The target is an AMP-dependent synthetase/ligase domain-containing protein from Antrihabitans stalactiti; the sequence shown may be one domain of it. The binder is a nanobody. Every structure and every binding outcome on this page is a computational prediction, with no laboratory measurement behind it.

Target sequence: MTTTTIQTQTAASFITTLTDASDIALPVELELWTNRLARLLMSLGAREGAPVAMVLTASVESLVSRSAITKTGATVVHGDSVAGQTIKVGVTTKSHRPALSNDIDWLLLDDLSTVRRYMTSSDAPVTAVERAQAA

Starting design: EVQLLESGGGLVQPGGSLRLSCAASGRTVGIIGMAWFRQAPGKERELVSEIMGIAYIDYADSVKGRFTISRDNSKNTLYLQMNSLKPEDTAVYYCNAKQTRSGEVYEYWGQGTLVTVSS

In silico complex, binder last:
């Protein structure tokens, strides 16, 4: 699997990368966020075989969102289109949203309404049963 | 139980800067957001800035462009960089945290740190 090589952040003191053979774990707090976000994504149709769009600039947002999408079994798509596939759900921010497709159901990570949707979801690891039951 | 301890307050001249810190300790797993509030003498406590979830950050209009909130997740520490301070920023500044456990939201407050902006 080919991976992206640049993993830095300026707003937080932790470093997490999907390109390292999984020896570096997310801090516990961020791991719990990914579990909550994954459950919101599954409720919107993220599952094995589904593309989920991701358009993010900040490295922490990108790492957490990629982890959450992966936990649903969905495939990360960078950008708002992929040839031959319909993308129904995505993750982005307010600043990127105006330039992105209106056909995708976008979660805006920097919108309080998005936080409120996932903040009370379970933060336990996502189970295979949960993934199988996703829409 | 989450305990919050603020530090970094003090006396500063108008136009000066201060950096507030808030260390969270205890049962910190599940903290979903942290914030700075302030209360000036004779006024209601007001939100200064907050971080919620992965990427939500908000500022009171009166501090936008002058204050910057940040969080160090590895140390469970919240910061407020306050630049271009004005006399009206004089207040006790309180750290606040929201934590979810078993689907319920719990809220915690620090004891506060005094910021005085005076010539």
């Amino acid at each position: 699997m080919t991976t992206t090589t640049i993993q830095t952040q300026t707003a937080a003191s932790f470093i997490t990368t999907l390109t390292d053979a999984s020896d570096i774990a997310l801090p516990v707090e961020l791991e719990l966020w990914t579990n909550r976000l994954a459950r919101l994504l599954m409720s919107l149709g993220a599952r094995e075989g589904a593309p989920v769009a991701m358009v993010l600039t900040a490295s922490v947002e990108s790492l957490v969102s990629r982890s959450a999408i992966t936990k649903t079994g969905a495939t990360v798509v960078h950008g708002d289109s992929v040839a031959g596939q319909t993308i129904k759900v995505g993750v982005t921010t307010k600043s990127h949203r105006p330039a992105l497709s209106n056909d995708i159901d976008w979660l805006l990570l920097d919108d309080l309404s998005t936080v409120r949707r996932y903040m009370t979801s379970s933060d336990a690891p996502v189970t295979a049963v949960e993934r199988a039951q996703a829409a | 139980e989450v305990q919050l301890l603020e530090s970094g307050g003090g006396l500063v001249q108008p136009g000066g800067s201060l950096r507030l810190s808030c260390a969270a300790s205890g049962r910190t797993v599940g903290i979903i957001g942290m914030a700075w509030f302030r209360q000036a003498p004779g006024k209601e406590r007001e939100l200064v800035s907050e971080i919620m979830g992965i990427a939500y950050i908000d500022y009171a209009d009166s501090v936008k462009g002058r204050f910057t909130i940040s969080r160090d997740n590895s140390k469970n520490t919240l910061y407020l960089q306050m630049n271009s301070l004005k006399p009206e920023d004089t207040a006790v500044y309180y750290c606040n945290a929201k934590q979810t456990r078993s689907g319920e939201v719990y809220e915690y407050w620090g004891q506060g740190t005094l910021v005085t902006v005076s010539s």

Binder numbers simply count along the chain shown. In the starting model, the nanobody sits on a greasy patch of the target edged with charge. CDR2 does most of the work. Its Ile54 reaches target residues Trp33, Leu37, Glu61, Val64, Leu109 and Tyr118, and its backbone hydrogen-bonds to Tyr118. Met52 rests on Leu112 and Val115, Ala55 on Glu61, Leu109 and Asp110, and Tyr56 on Asp110, Asp111 and Leu112. From CDR1, Ile32 touches Trp33 and Met119. From CDR3, Thr100 hydrogen-bonds to Arg36 and to the backbone of Met119, while Val105 also meets Met119.

## Step 1: I32V/I54F

I32V/I54F appears to boost predicted binding, so both changes are carried forward. Val32 keeps the contacts of Ile32 with target Trp33 and Met119, and Phe54 keeps all of Ile54's side-chain contacts. The pose shifts: Thr100 gains Thr120, while Met52 loses Val115 and Ala55 loses Asp110. A plausible reason is that an aromatic ring suits the greasy pocket around position 54, but the pair is not separated here.

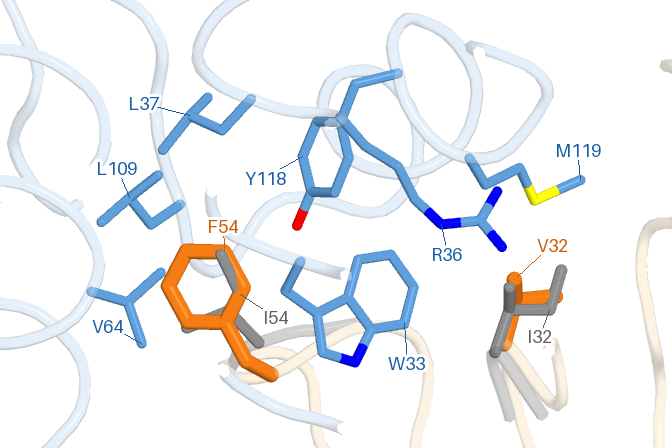
I32V/I54F beside target residues Trp33, Leu37, Val64, Tyr118 and Met119, with the old side chains gray, the new ones orange and the target blue. In every panel, a dashed line is a polar contact in that particular model; the discussion ignores those that don't recur across predictions.

## Step 2: G53M/Y59M

The effect of G53M/Y59M on predicted binding is strongly detrimental, and neither change is kept. In the best design so far, Gly53 only grazes target Trp33, Val115 and Tyr118, and Tyr59 grazes Thr2. The model finds no dependable placement for the double variant. Methionine is far larger than glycine, so crowding at position 53 may contribute, though Y59M could matter too.

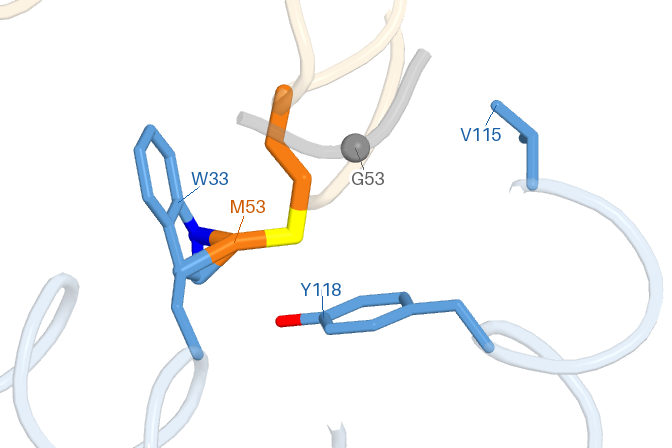
Close-up of G53M near target residues Trp33, Val115 and Tyr118.

## Step 3: V32H/F54L

The predicted affinity conferred by V32H/F54L trails that of the best design so far by a wide margin, and both changes are dropped. Val32 had rested on target Trp33 and Met119, and Phe54 on Trp33, Leu37, Glu61, Val64, Leu109 and Tyr118. The variant's pose is too uncertain to compare contacts. Histidine is more polar than valine, which probably suits a greasy spot less well, but the two changes cannot be told apart.

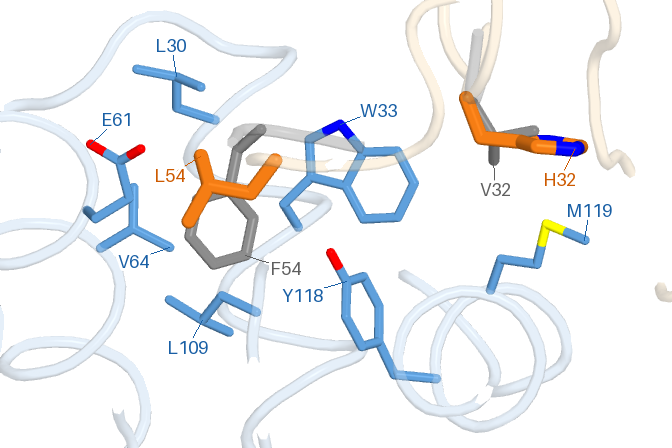
Close-up of V32H and F54L, with target residues Trp33, Val64, Leu109, Tyr118 and Met119 among those drawn.

## Step 4: V32N/D58H

Under V32N/D58H, the interface with the target is predicted to become much weaker, and the design stays as it was. Asn32 still touches target Trp33 and Met119, as Val32 did. Asp58 had a hydrogen bond to Thr2, and His58 has no lasting contact. As the pose moves, Thr100 loses its hydrogen bond to Arg36 and its contact with Thr120. Asparagine's polarity may be a poor match for the greasy neighbors of position 32; the share owed to D58H is unknown.

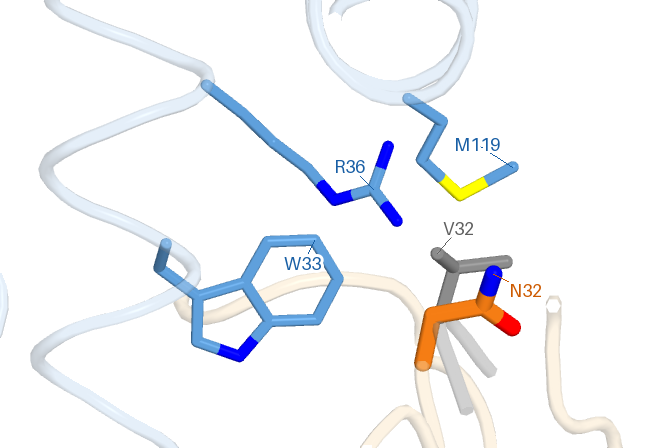
Close-up of V32N with target residues Trp33, Arg36 and Met119.

## Step 5: V29A

Set against the best design so far, V29A outperforms it in the predicted ranking and is carried forward. Val29, in CDR1, had only brushed target Leu32 and Asp123, and the smaller Ala29 makes no steady contact at all. The contacts therefore do not explain the gain. It does suggest that the valine's slight touch was not worth much.

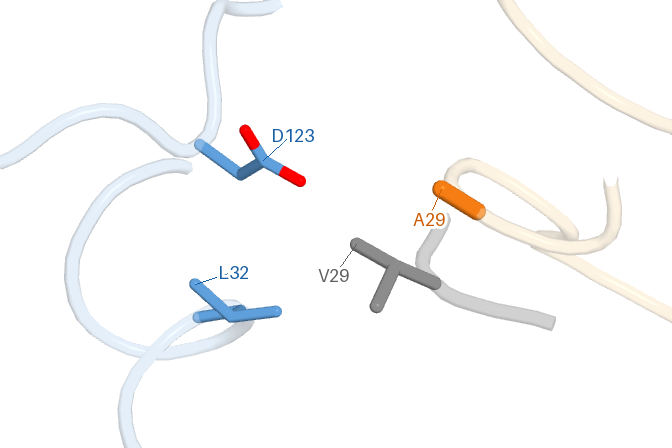
Close-up of V29A near target residues Leu32 and Asp123.

## Step 6: A55G/Y56F

The A55G/Y56F variant, set against the best design so far, is predicted to be a weaker binder of the target, and both changes are left out. Ala55 had rested on target Glu61 and Leu109; Gly55 merely grazes Glu61. Tyr56 had touched Asp110, Asp111, Leu112 and Val115, whereas Phe56 keeps only Asp110 of these and turns to Glu61, Thr93 and Leu109. Phe54 also loses Leu37, Leu109 and its backbone hydrogen bond to Tyr118, though Val32 and Met52 gain contacts. Without tyrosine's hydroxyl, Phe56 may suit the acidic Asp110 and Asp111 less well, but A55G is just as open to blame.

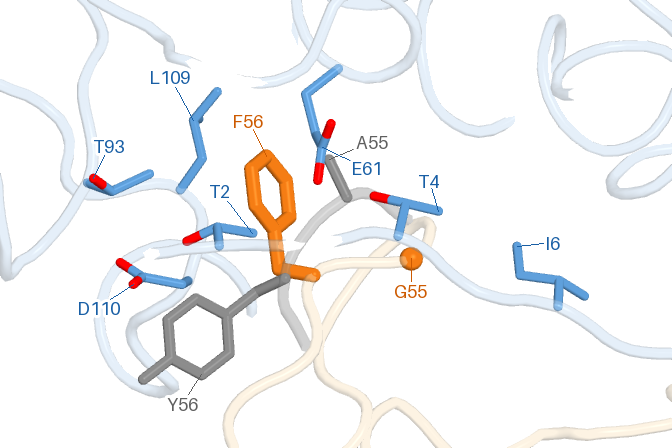
Close-up of A55G and Y56F, the old binder laid onto the new pose, with target residues Glu61, Thr93, Leu109 and Asp110 among those drawn.

## Step 7: G30D/M52F

G30D/M52F appears to compromise predicted binding severely, and it goes no further. Gly30 had just grazed target Arg36, while Asp30 lies close to Asp123. Phe52 keeps Met52's contact with Met119 but trades Leu112 for Val115. The two nearby negative charges probably repel, which would count against G30D; whether M52F also hurts is not isolated.

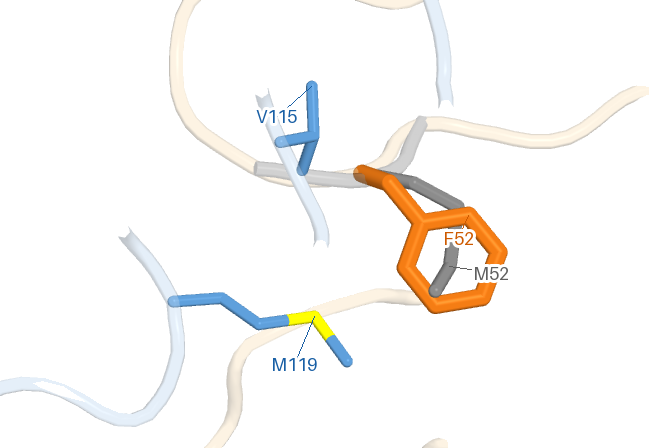
Close-up of M52F, the old binder laid onto the new pose, with target residues Val115 and Met119.

## Step 8: V32I/F54I

The effect of V32I/F54I on predicted binding is detrimental, so Val32 and Phe54 stay. This pair restores the starting residues at both positions. Ile32 still touches target Trp33 and Met119, and Ile54 keeps every contact of Phe54: Trp33, Leu37, Val64, Leu109, Tyr118 and the backbone hydrogen bond to Tyr118. Framework residue Asn73 loses Glu29, while Met52 gains Val115 and Ala55 gains Asp110. The contact list does not account for the drop, though the lost aromatic ring at position 54 is a reasonable suspect.

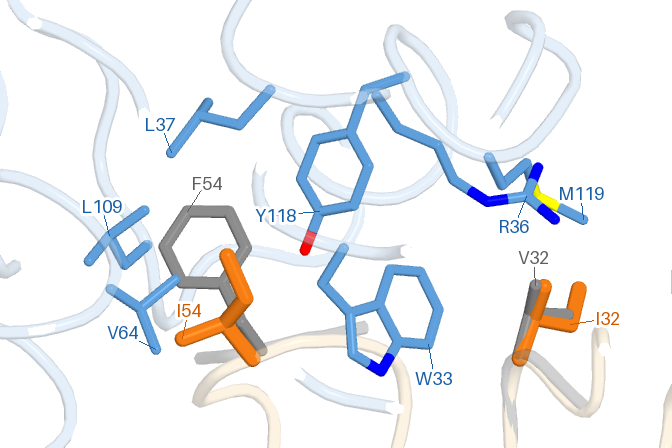
Close-up of V32I and F54I, the old binder laid onto the new pose, with target residues Trp33, Leu37, Val64, Tyr118 and Met119 among those drawn.

## Step 9: F54L

The predicted affinity conferred by F54L trails that of the best design so far by a large margin, and the change is rejected. This time the change stands alone. Leu54 holds on to target Val64, Leu109 and the backbone hydrogen bond to Tyr118, but loses side-chain contact with Trp33, Leu37 and Tyr118. Leucine is smaller than phenylalanine and has no ring, so it likely fills this pocket less well.

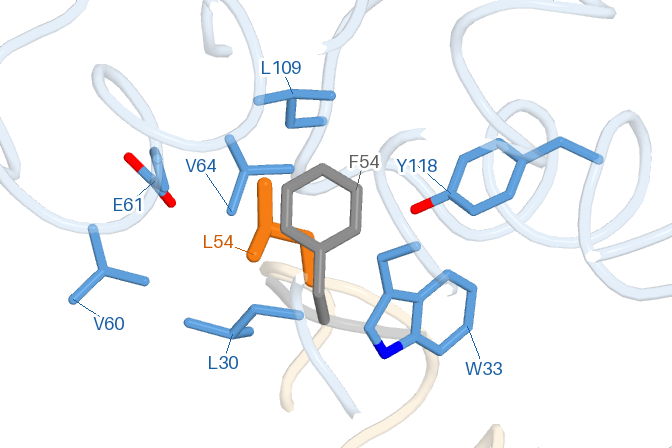
Close-up of F54L with target residues Trp33, Val64, Leu109 and Tyr118 among those drawn.

## Step 10: S102D/G103A

Under S102D/G103A, the interface with the target is predicted to become stronger, and both changes are carried forward. Neither Ser102 nor Asp102 has a steady contact with the target, and position 103 only skims Thr120 before and after. The contacts give no reason for the gain, nor do they show which change brings it.

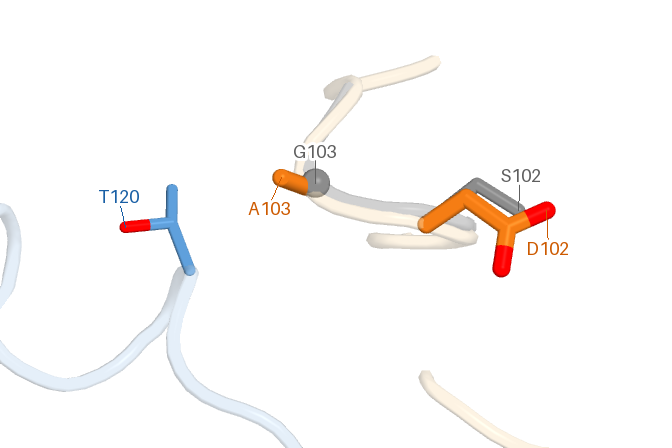
Close-up of S102D and G103A near target residue Thr120.

## Step 11: I57L

Set against the best design so far, I57L matches it in the predicted ranking, and Ile57 is retained. Neither Ile57 nor Leu57 has a steady contact with the target, although the pose shifts a little. The two side chains are similar in size and equally greasy, which fits the lack of effect.

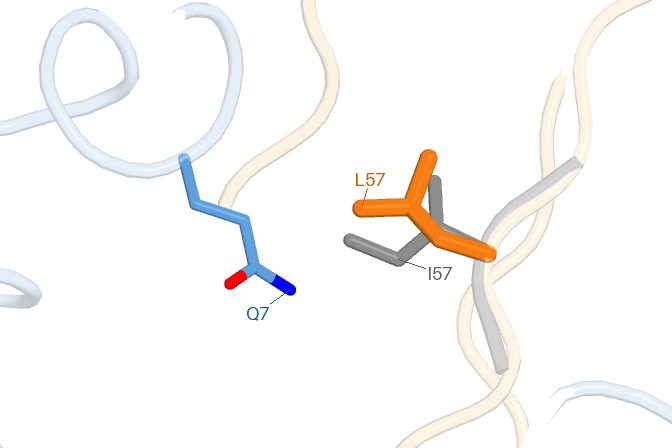
Close-up of I57L, the old binder laid onto the new pose, with target residue Gln7.

## Step 12: I57L/D58E

The I57L/D58E variant, set against the best design so far, is predicted to be an equivalent binder of the target, and it is not adopted. Positions 57 and 58 lack steady target contacts before and after, though Met52 picks up Val115 as the pose moves. Glutamate keeps aspartate's negative charge, which may be why the swap is tolerated.

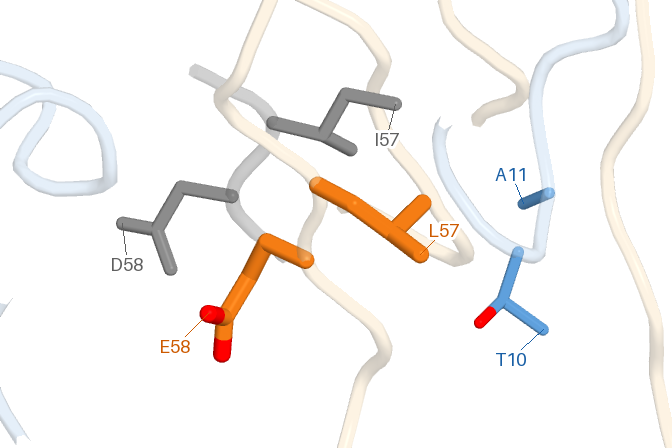
Close-up of I57L and D58E near target residues Thr10 and Ala11.

## Step 13: F54N

F54N appears to compromise predicted binding severely, and Phe54 remains. Phe54 had covered target Trp33, Leu37, Glu61, Val64, Leu109 and Tyr118, with its backbone hydrogen-bonded to Tyr118. With Asn54 the model gives no reliable pose. A small polar side chain is probably a poor replacement for an aromatic one among these mostly greasy neighbors.

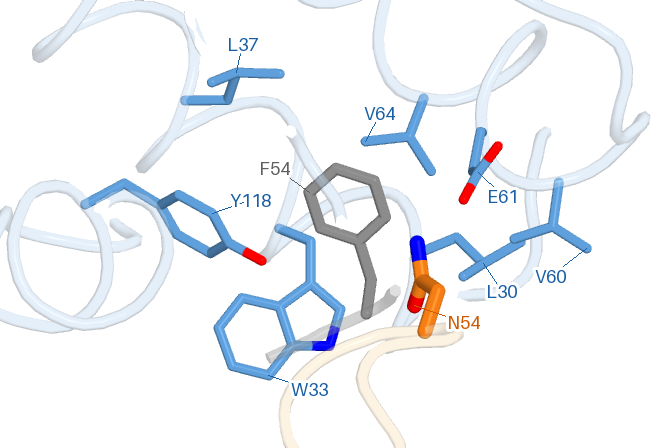
Close-up of F54N, the variant laid onto the earlier design's pose, with target residues Trp33, Leu37, Val64 and Tyr118 among those drawn.

## Step 14: I57L/Y59H

The effect of I57L/Y59H on predicted binding is strongly detrimental, and the pair is discarded. Leu57 newly touches target Asp110, while position 59 has no steady contact either way. Elsewhere, Val32 swaps Trp33 for Val115, Phe54 loses its backbone hydrogen bond to Tyr118, and Tyr56 loses Asp110. Met52 gains Val115 and Asn73 gains a hydrogen bond to Glu29. I57L alone is neutral in Step 11, so the loss comes from Y59H or from the combination.

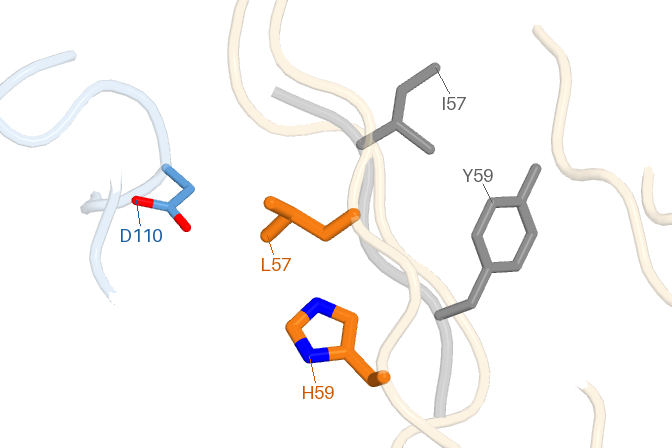
Close-up of I57L and Y59H, the old binder laid onto the new pose, with target residue Asp110.

## Step 15: A103P/V105F

The predicted affinity conferred by A103P/V105F trails that of the best design so far, and CDR3 is left unchanged. Ala103 had skimmed target Thr120, and Val105 had skimmed Met119 and Thr120; Pro103 and Phe105 hold neither. Thr100 loses its hydrogen bond to the Met119 backbone and its contact with Thr120, and Tyr56 loses Asp110. Phenylalanine's extra bulk may disturb the loop, but A103P could equally be responsible.

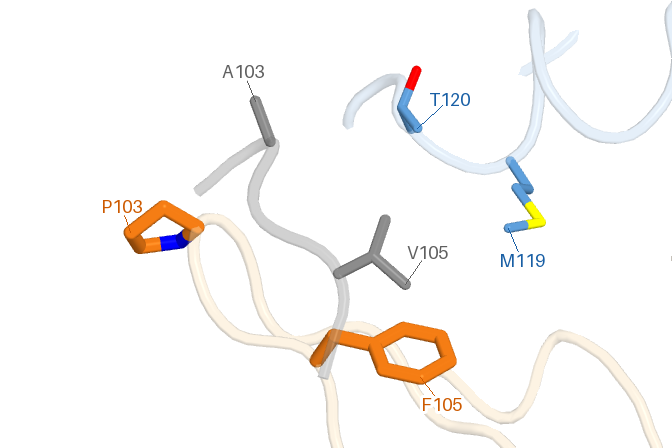
Close-up of A103P and V105F with target residues Met119 and Thr120.

## Step 16: Y59H

Under Y59H, the interface with the target is predicted to become neither stronger nor weaker, and Tyr59 stays. Neither side chain has a steady target contact, which fits the flat result despite a shifted pose. With I57L also neutral alone, the large loss in Step 14 seems to belong to the combination; the contacts do not show why.

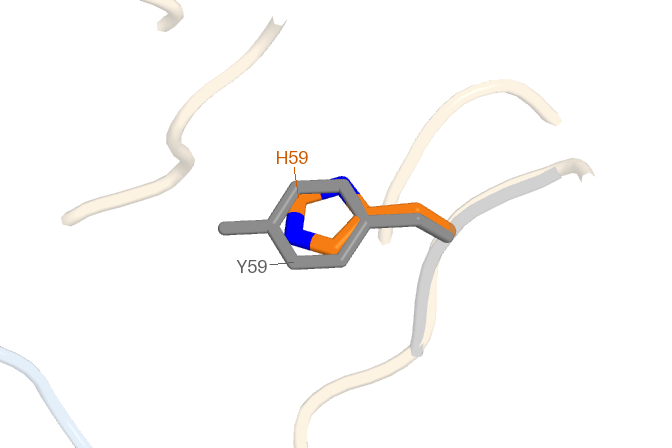
Close-up of Y59H, the old binder laid onto the new pose, with no target residue near enough to be drawn.

## Step 17: I31V/F54W

Set against the best design so far, I31V/F54W underperforms it by a wide margin in the predicted ranking, and neither change is kept. Position 31 grazes target Trp33 before and after. Trp54 keeps Trp33, Val64, Leu109 and Tyr118 and adds Leu30, but loses Leu37, Glu61 and the backbone hydrogen bond to Tyr118. Tryptophan is aromatic but larger than phenylalanine, so it may be too big for this pocket; I31V is not ruled out.

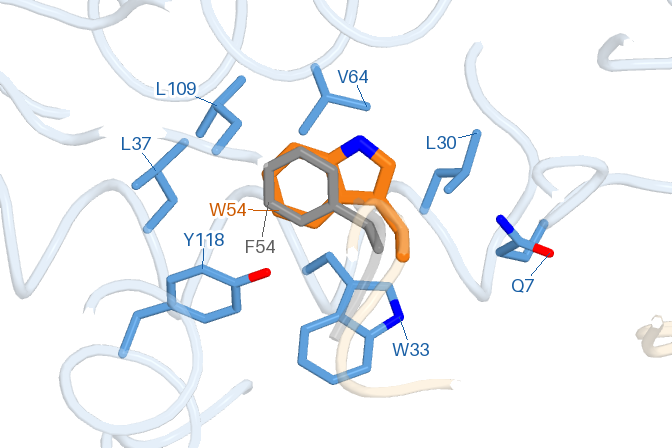
Close-up of F54W, the old binder laid onto the new pose, with target residues Leu30, Trp33, Leu37, Val64 and Tyr118 among those drawn.

## Step 18: M52D/A103G

The M52D/A103G variant, set against the best design so far, is predicted to be a far weaker binder of the target, and both changes are turned down. Met52 had rested on target Leu112 and Met119, and Ala103 had skimmed Thr120. The variant has no trustworthy pose. A negative charge probably sits badly against those greasy residues, although A103G may add to the loss.

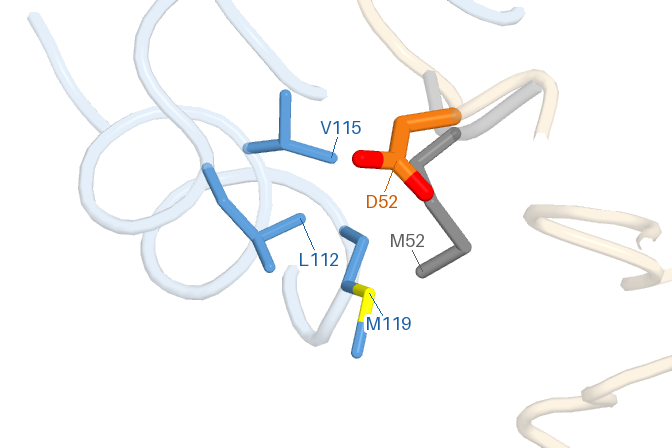
Close-up of M52D, the variant laid onto the earlier design's pose, with target residues Leu112, Val115 and Met119.

## The final design

The overall best is the design from Step 10, which carries I32V/I54F, V29A and S102D/G103A. It is predicted to bind far better than the starting design, and its modelled interface is confident.

Final design: EVQLLESGGGLVQPGGSLRLSCAASGRTAGIVGMAWFRQAPGKERELVSEIMGFAYIDYADSVKGRFTISRDNSKNTLYLQMNSLKPEDTAVYYCNAKQTRDAEVYEYWGQGTLVTVSS

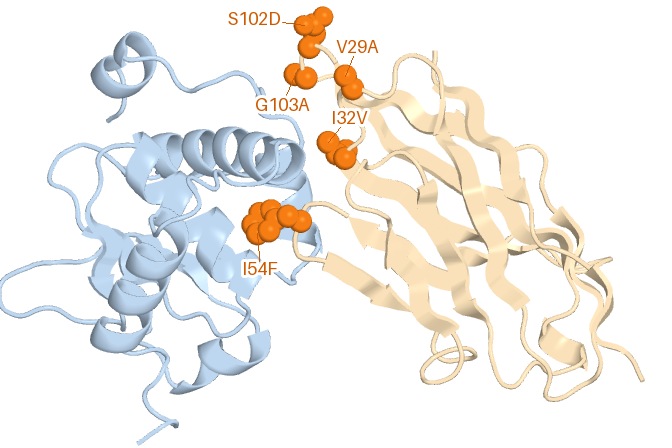
The whole final complex, with the target pale blue, the binder pale orange and the side chains that differ from the start shown as orange spheres.

## What this target wants from a binder

The predictions favor a greasy CDR2 centered on Phe54, set among target Trp33, Leu37, Val64, Leu109 and Tyr118. Leucine alone and asparagine alone both fare far worse there. Isoleucine and tryptophan also lose ground, but only alongside other changes.

Position 32 favors a small greasy side chain against Trp33 and Met119. Valine is the best seen, while histidine and asparagine appear only in losing pairs. Met52 suits Leu112 and Met119, and its replacements, phenylalanine and aspartate, likewise fail in company. Keeping Ala55 and Tyr56 together is favored beside Glu61, Leu109 and the acidic Asp110 and Asp111. Thr100, never changed, supplies hydrogen bonds to Arg36 and the Met119 backbone.

Away from the center, position 57 accepts leucine and position 59 accepts histidine, but not both at once. Alanine at 29 is favored, as is the Asp102 and Ala103 pair, for reasons the contacts do not show. The predictions advise against polar or charged side chains in the greasy center, and they give cause for caution about extra bulk at Gly53 and new negative charge near Asp123.